Design review of a minibinder against a Nocardioides YCII-related protein

The target was a YCII-related domain-containing protein from Nocardioides.

Target sequence: MNFLLLLGGPDHHDRWDALSKDERDQAHADFIAFEKALVERGTRLAGDAVGRPETARTIHTDGTVTEGPFAESVEQLGGFILIDVPTIDDATELADLLPKRFATEIRPCLEVKLS

Starting binder sequence: SEELIEARRELYEYGIEMLEENGASKKLIEAAKEFAAIAPTHPRSQVEALASIFLFEAETDEQRREIRKRLRAAL

This is the structural model for those sequences.
């Protein structure tokens, strides 16, 4: 089953930029530990870090275009990882290895076209 | 292929040596080494994930250029 992991939190990019070298090194070690554990349970399909919210553009349902994300929120998206693992419990256990400084949302994909 | 597996090893070797030269923490270096030991047959996206961390830790344009060059060969 495919799961979308959304990583972020309040003031995400500012908090990331403020990390000490040791804190950043620890976060990167946690990402590697996640990737290593994922190999044993499934597959990483995609992932990337995303830019600051002000770099976004939103096309609204009425066709208007604004700068910024479609929802203003204290929780800012910092990155995503798309994974293929057997169950949501597998996805949750793997996501628990990610750096504790991130909030991680685990969203099942509908997989509407799978052939 | 044997060429792809070797290119991945060369990417990991360069990236880990760069982490050491840049003074990365022992925990990060050890994590990278452990992953690289199982890595040559990893799916492409996991090679890209490790390379992304190398690019985040790069301190010079030469280091970034060398990582990107090796990544192209490793994919």
């Amino acid at each position: 089953m495919n799961f979308l992991l959304l990583l972020g939190g309040p003031d995400h990019h500012d908090r990331w930029d403020a990390l000490s070298k040791d804190e950043r090194d620890q976060a990167h070690a946690d990402f590697i530990a996640f990737e290593k554990a994922l190999v044993e349970r499934g597959t990483r399909l995609a992932g990337d870090a995303v830019g600051r919210p002000e770099t976004a553009r939103t096309i609204h349902t009425d066709g208007t275009v604004t700068e910024g994300p479609f929802a203003e929120s204290v929780e800012q998206l910092g990155g995503f990882i798309l994974i293929d693992v057997p169950t949501i419990d597998d996805a949750t256990e793997l996501a628990d290895l990610l750096p504790k400084r991130f909030a991680t949302e685990i969203r099942p994909c509908l997989e509407v076209k799978l052939s | 292929s044997e060429e792809l597996i070797e290119a991945r090893r060369e990417l990991y070797e360069y990236g880990i040596e760069m982490l050491e030269e840049n003074g990365a923490s022992k925990k990060l270096i050890e994590a990278a080494k452990e992953f690289a030991a199982i890595a040559p047959t990893h799916p492409r996206s996991q090679v890209e994930a490790l390379a992304s961390i190398f690019l985040f830790e790069a301190e010079t344009d030469e280091q970034r250029r060398e990582i990107r060059k090796r990544l192209r060969a490793a994919l």

All structures and binding outcomes described here were predicted by computation, and none was measured in an assay.

The first mutant carried L28G in the binder's second helix, where the leucine had rested against target D25 and H28. Predicted affinity fell sharply. The mutant could not be placed reliably on the target, but glycine probably removed useful packing and may also have loosened the helix.

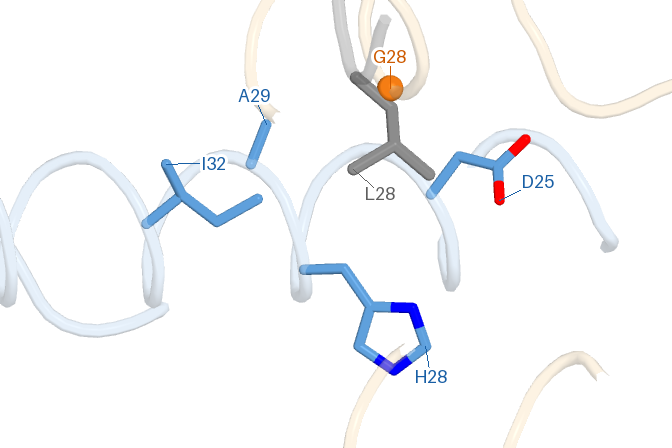
L28G beside target D25, H28, A29 and I32, with the old side chain gray, the new residue orange and the target's residues blue. Dashes in these pictures mark polar contacts in a single prediction; the text counts only contacts that most of the models share.

F35D and Q46E were made together. Binder F35, in helix 2, had touched target I32, E35 and K36, while Q46, in helix 3, had hydrogen-bonded to target E35 and lain against R44. The pair was predicted to impair binding severely. D35 kept only the I32 contact, and E46 lost the hydrogen bonds and put a negative charge near target E35. Lost packing and repulsion could both have contributed.

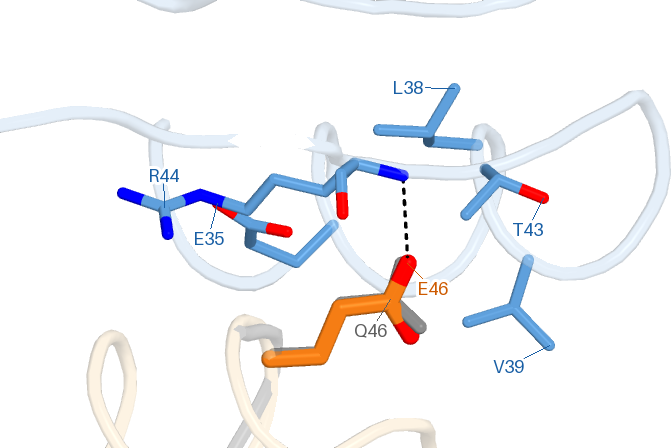
Q46E with target E35, V39 and R44.

Another mutant combined H42W, at a loop residue touching target V39, with S45D, at a helix 3 serine hydrogen-bonded to target R44. Predicted affinity fell. W42 reached target K36 as well as V39, but binder F35 lost K36, and D45 only grazed the target's strand. The lost hydrogen bonds were a plausible cause, though neither edit was tested alone.

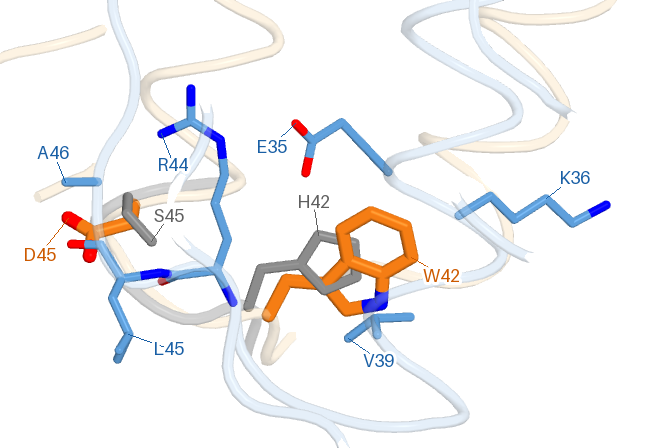
S45D and H42W with target K36, V39, R44, L45 and A46.

A49M altered a helix 3 alanine lying against target E35 and R44, and the accompanying E59V altered a loop residue that brushed target K21. Predicted affinity stayed near the parent's. M49 had the same partners as the alanine, and V59 had no lasting contact, so the added bulk apparently found nothing new.

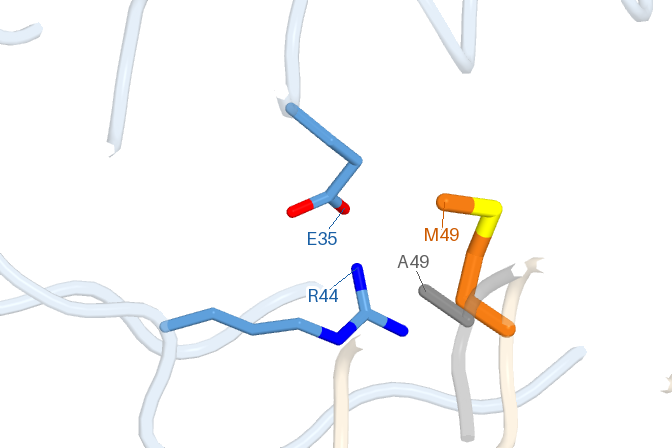
A49M beside target E35 and R44.

F35N, on its own, replaced the ring that lay across target I32, E35 and K36. It was predicted to diminish binding. N35 touched only I32, hydrogen-bonding to its backbone, and binder E34 lost its salt bridge to target K36. The new polar bond seemed a poor exchange for broad nonpolar packing.

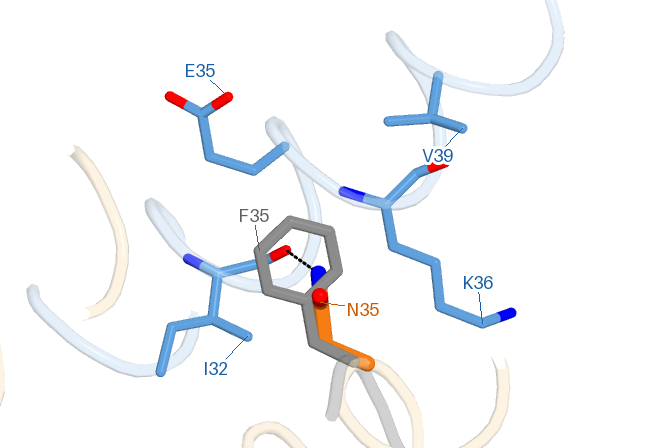
F35N with target I32, E35, K36 and V39.

I38V and L50E came next. Binder I38 had scarcely reached target K36, whereas L50, in helix 3, had packed against target I32. Predicted affinity fell below the parent's. V38 made no stable contact, and E50 still lay against I32. Holding a carboxylate against that nonpolar side chain was probably costly, although I38V may have shared the blame.

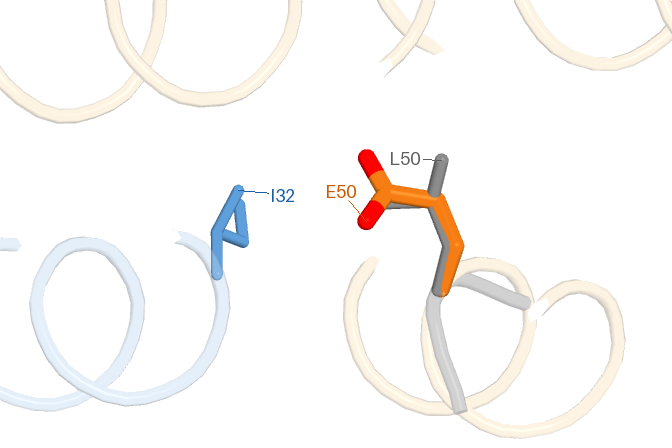
L50E beside target I32.

F35W enlarged the binder's aromatic side chain facing target I32, E35 and K36. The edit was predicted to impair binding. Tryptophan kept those partners and added target V39, but binder Q46 lost its hydrogen bonds to the side chain and backbone of target E35. The larger ring may have crowded this neighboring polar interaction.

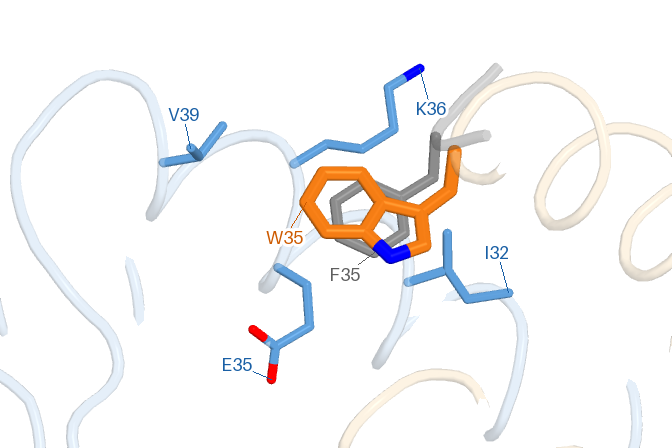
F35W among target I32, E35, K36 and V39.

In helix 3, I53K replaced an isoleucine in contact with target H28 and I32. Predicted affinity fell. The lysine touched target H28 and F31 but no longer I32, suggesting that a flexible, charged chain covered this patch less well than a branched hydrocarbon.

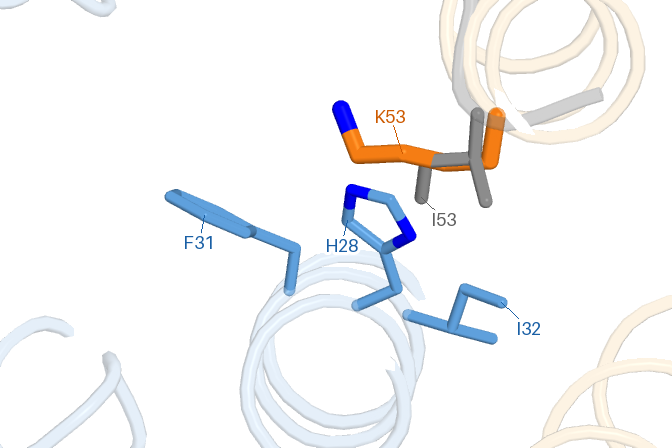
I53K with target H28, F31 and I32.

T41R changed a threonine at the end of helix 2 that had no regular partner on the target. Predicted affinity rose, and this mutant became the parent. The arginine had no regular partner either, so the contacts did not explain the gain.

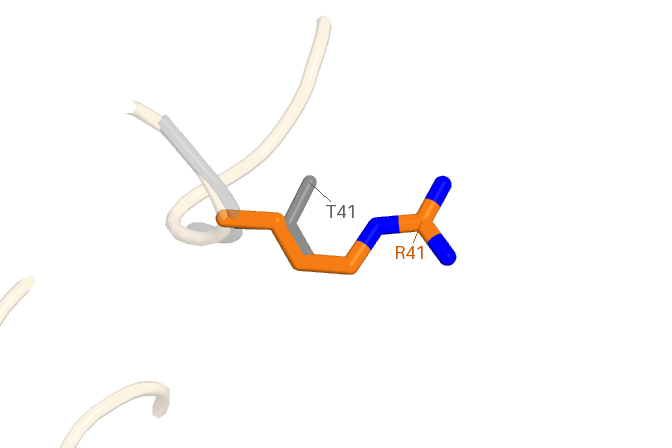
T41R, with no target residue near enough to be drawn.

On that parent, A24E changed a loop alanine at the fringe of target K21 and D25, and S45A removed the hydroxyl bonded to the backbone of target R44. Together they were predicted to diminish binding greatly. A45 kept its main-chain bond and packing with R44 but lacked the side-chain bond. E24 formed a salt bridge with target K21, which binder E57 lost, and sat near the acidic D25. That repulsion, the missing hydroxyl or both could have been responsible.

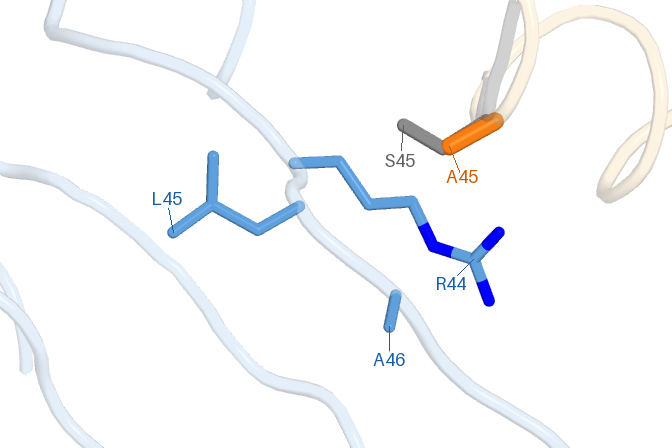
S45A beside target R44, L45 and A46.

L28F replaced the leucine against target D25 and H28, while E59R reversed a charge just within reach of target K21. Predicted binding was essentially unchanged. F28 retained the leucine's contacts and added target I32, R59 stayed peripheral, and binder E57 again lost its bridge to K21. Set beside the glycine result, this suggested that position 28 needed nonpolar bulk but accepted different shapes.

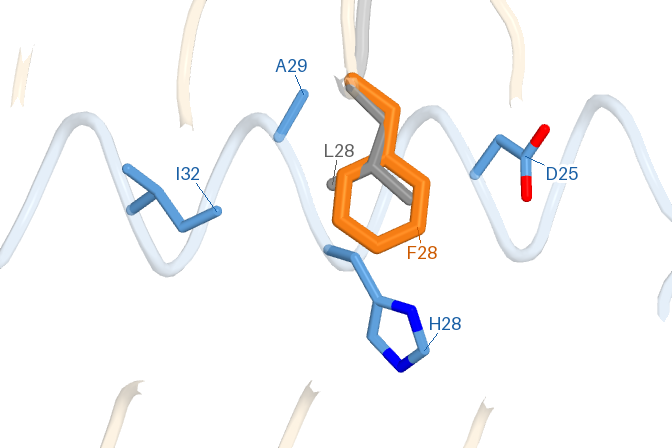
L28F with target D25, H28, A29 and I32.

A49M, at the alanine facing target E35 and R44, was then paired with N22H, at a helix 1 residue that skimmed target K21. Predicted affinity held level. Neither replacement changed its contacts, again suggesting that methionine fitted at position 49 without adding anything.

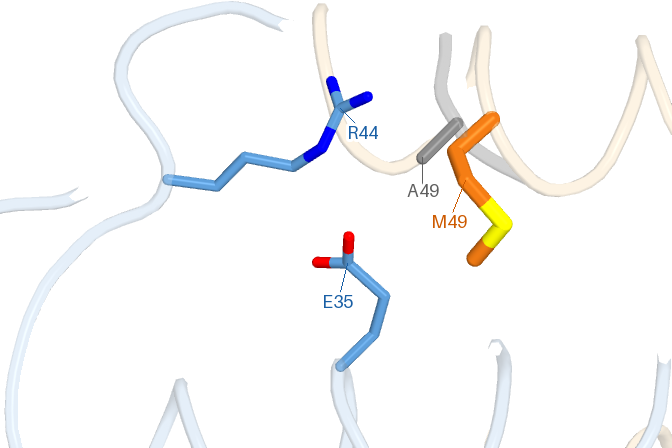
A49M with target E35 and R44.

S52R and F56S both lay in helix 3, where S52 had made no lasting contact and F56 had leaned on target H28. The pair was predicted to boost binding and joined T41R in the parent. R52 formed a salt bridge with target D48, despite also approaching the positive R44, while S56 hardly reached H28. The bridge was a likely source of the gain, but the two edits were never separated.

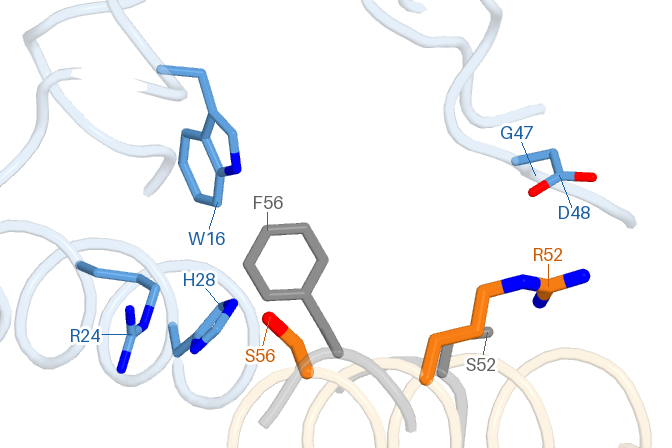
F56S and S52R with target W16, R24, H28, G47 and D48.

P43Y replaced a loop proline resting on target T43, and I53N replaced the isoleucine against target H28 and I32. Predicted affinity fell steeply. Y43 still touched T43. N53 hydrogen-bonded to the H28 backbone but gave up I32, and binder E57 lost its salt bridge to target R24. As with lysine at position 53, leaving I32 probably hurt, though the tyrosine may have added to the cost.

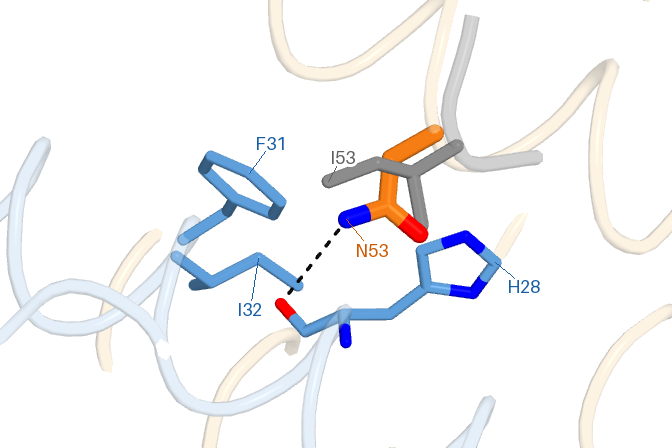
I53N beside target H28, F31 and I32.

I38F changed an isoleucine that, in this parent, contacted target K36 and V39, and S45W changed the serine bonded to target R44. This mutant was predicted to impair binding severely. F38 had no stable contact, W45 merely brushed R44, and binder Q46 lost its bond to the side chain of target E35. The bulky rings may have prevented a close approach to the target's helix and strand.

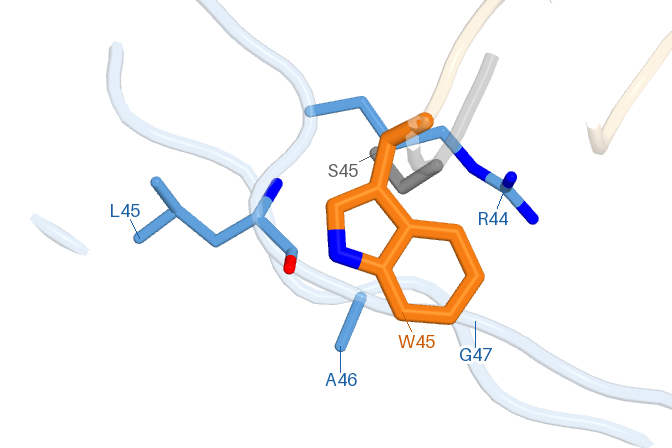
S45W with target R44, L45, A46 and G47.

F35L, at the ring spanning target I32, E35 and K36, was combined with P43N, at the proline on target T43. Predicted affinity rose, and both edits were carried forward. L35 preserved the ring's contacts, and N43 hydrogen-bonded to the backbone of target R44. The binder's S45 hydroxyl switched to the R44 side chain, its R41 bonded to the backbone of target V39, and its E34 lost the bridge to K36. A smaller nonpolar residue, a loop with new hydrogen bonds or both may have improved the fit.

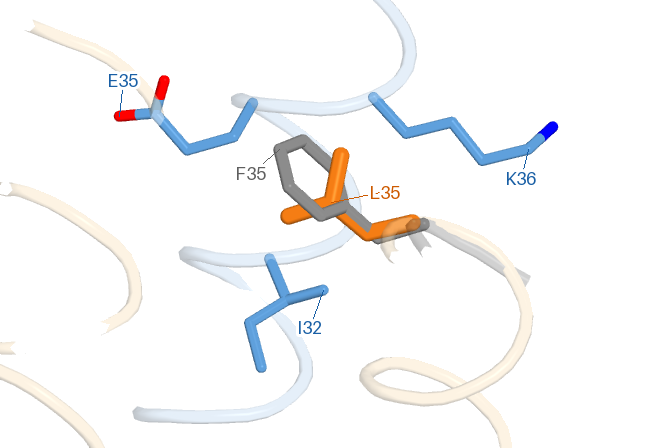
F35L beside target I32, E35 and K36.

A39V enlarged a helix 2 alanine that had no consistent contact with the target. There was little change in predicted binding. The valine also stayed out of the interface, and a contact gained between binder H42 and target V39 brought no evident benefit.

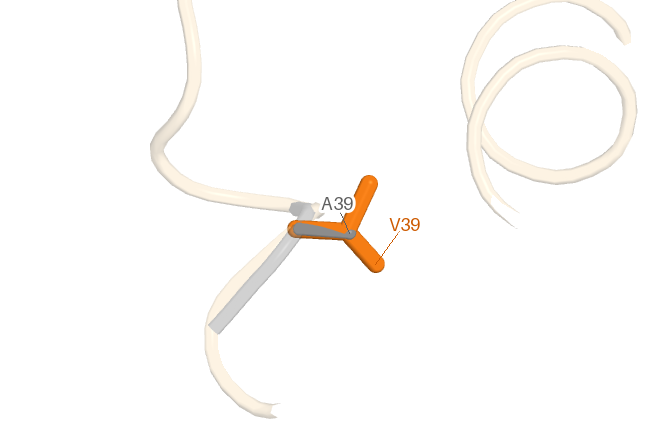
A39V, with no target residue close enough to show.

L4I altered a helix 1 leucine with no lasting target contact, and K27E altered a helix 2 lysine that packed against and hydrogen-bonded to target Q26. Predicted affinity remained about the same. E27 kept the hydrogen bond and touched target A29, but came near the acidic D30. The site seemed to tolerate either charge, or else small effects canceled.

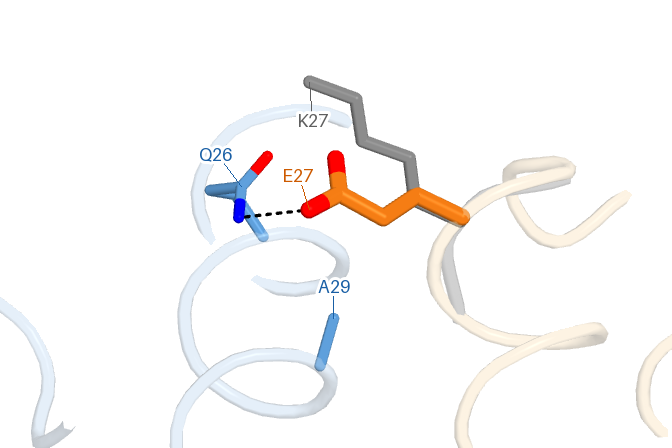
K27E with target Q26 and A29.

The best design overall carried F35L, T41R, P43N, S52R and F56S, and its predicted affinity was far above that of the starting binder.

Final binder sequence: SEELIEARRELYEYGIEMLEENGASKKLIEAAKELAAIAPRHNRSQVEALARIFLSEAETDEQRREIRKRLRAAL

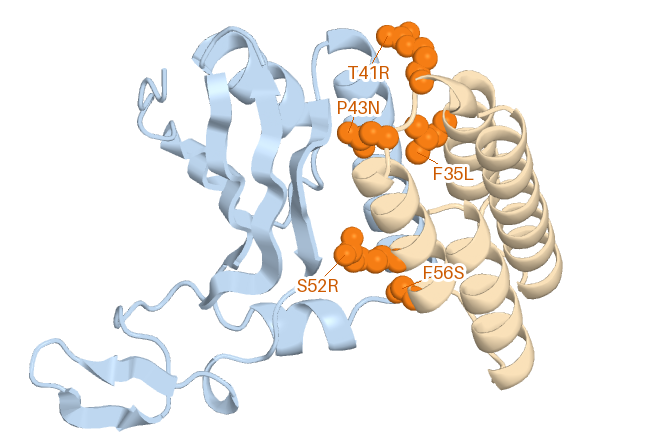
The final complex, with the target pale blue, the binder pale orange and the side chains that differ from the start as orange spheres.

The predictions favored nonpolar cover for the target helix around H28 and I32, supplied in the confidently modelled final interface by binder L28, A31, L35, L50 and I53. Position 28 accepted leucine or phenylalanine but not glycine. Position 35 suited the same two residues, whereas asparagine and tryptophan each lowered predicted affinity. Every mutant with a polar or charged residue at position 35, 50 or 53 fared worse, even when it gained a hydrogen bond.

Beside that patch, the predictions favored compact polar residues, with binder N43 and S45 bonding to target R44 and binder Q46 to target E35. They also favored arginine at position 41, the only gain traced to a single edit, which eventually lay against target V39 and E40. Arginine at position 52, facing target D48, was favored in company with S56. Replacing binder S45, or adding acids near target D25 or E35, accompanied predicted losses, though always alongside a second edit. The edits tried at binder positions 4, 22, 27, 39, 49 and 59 came in mutants that left predicted binding about where it was.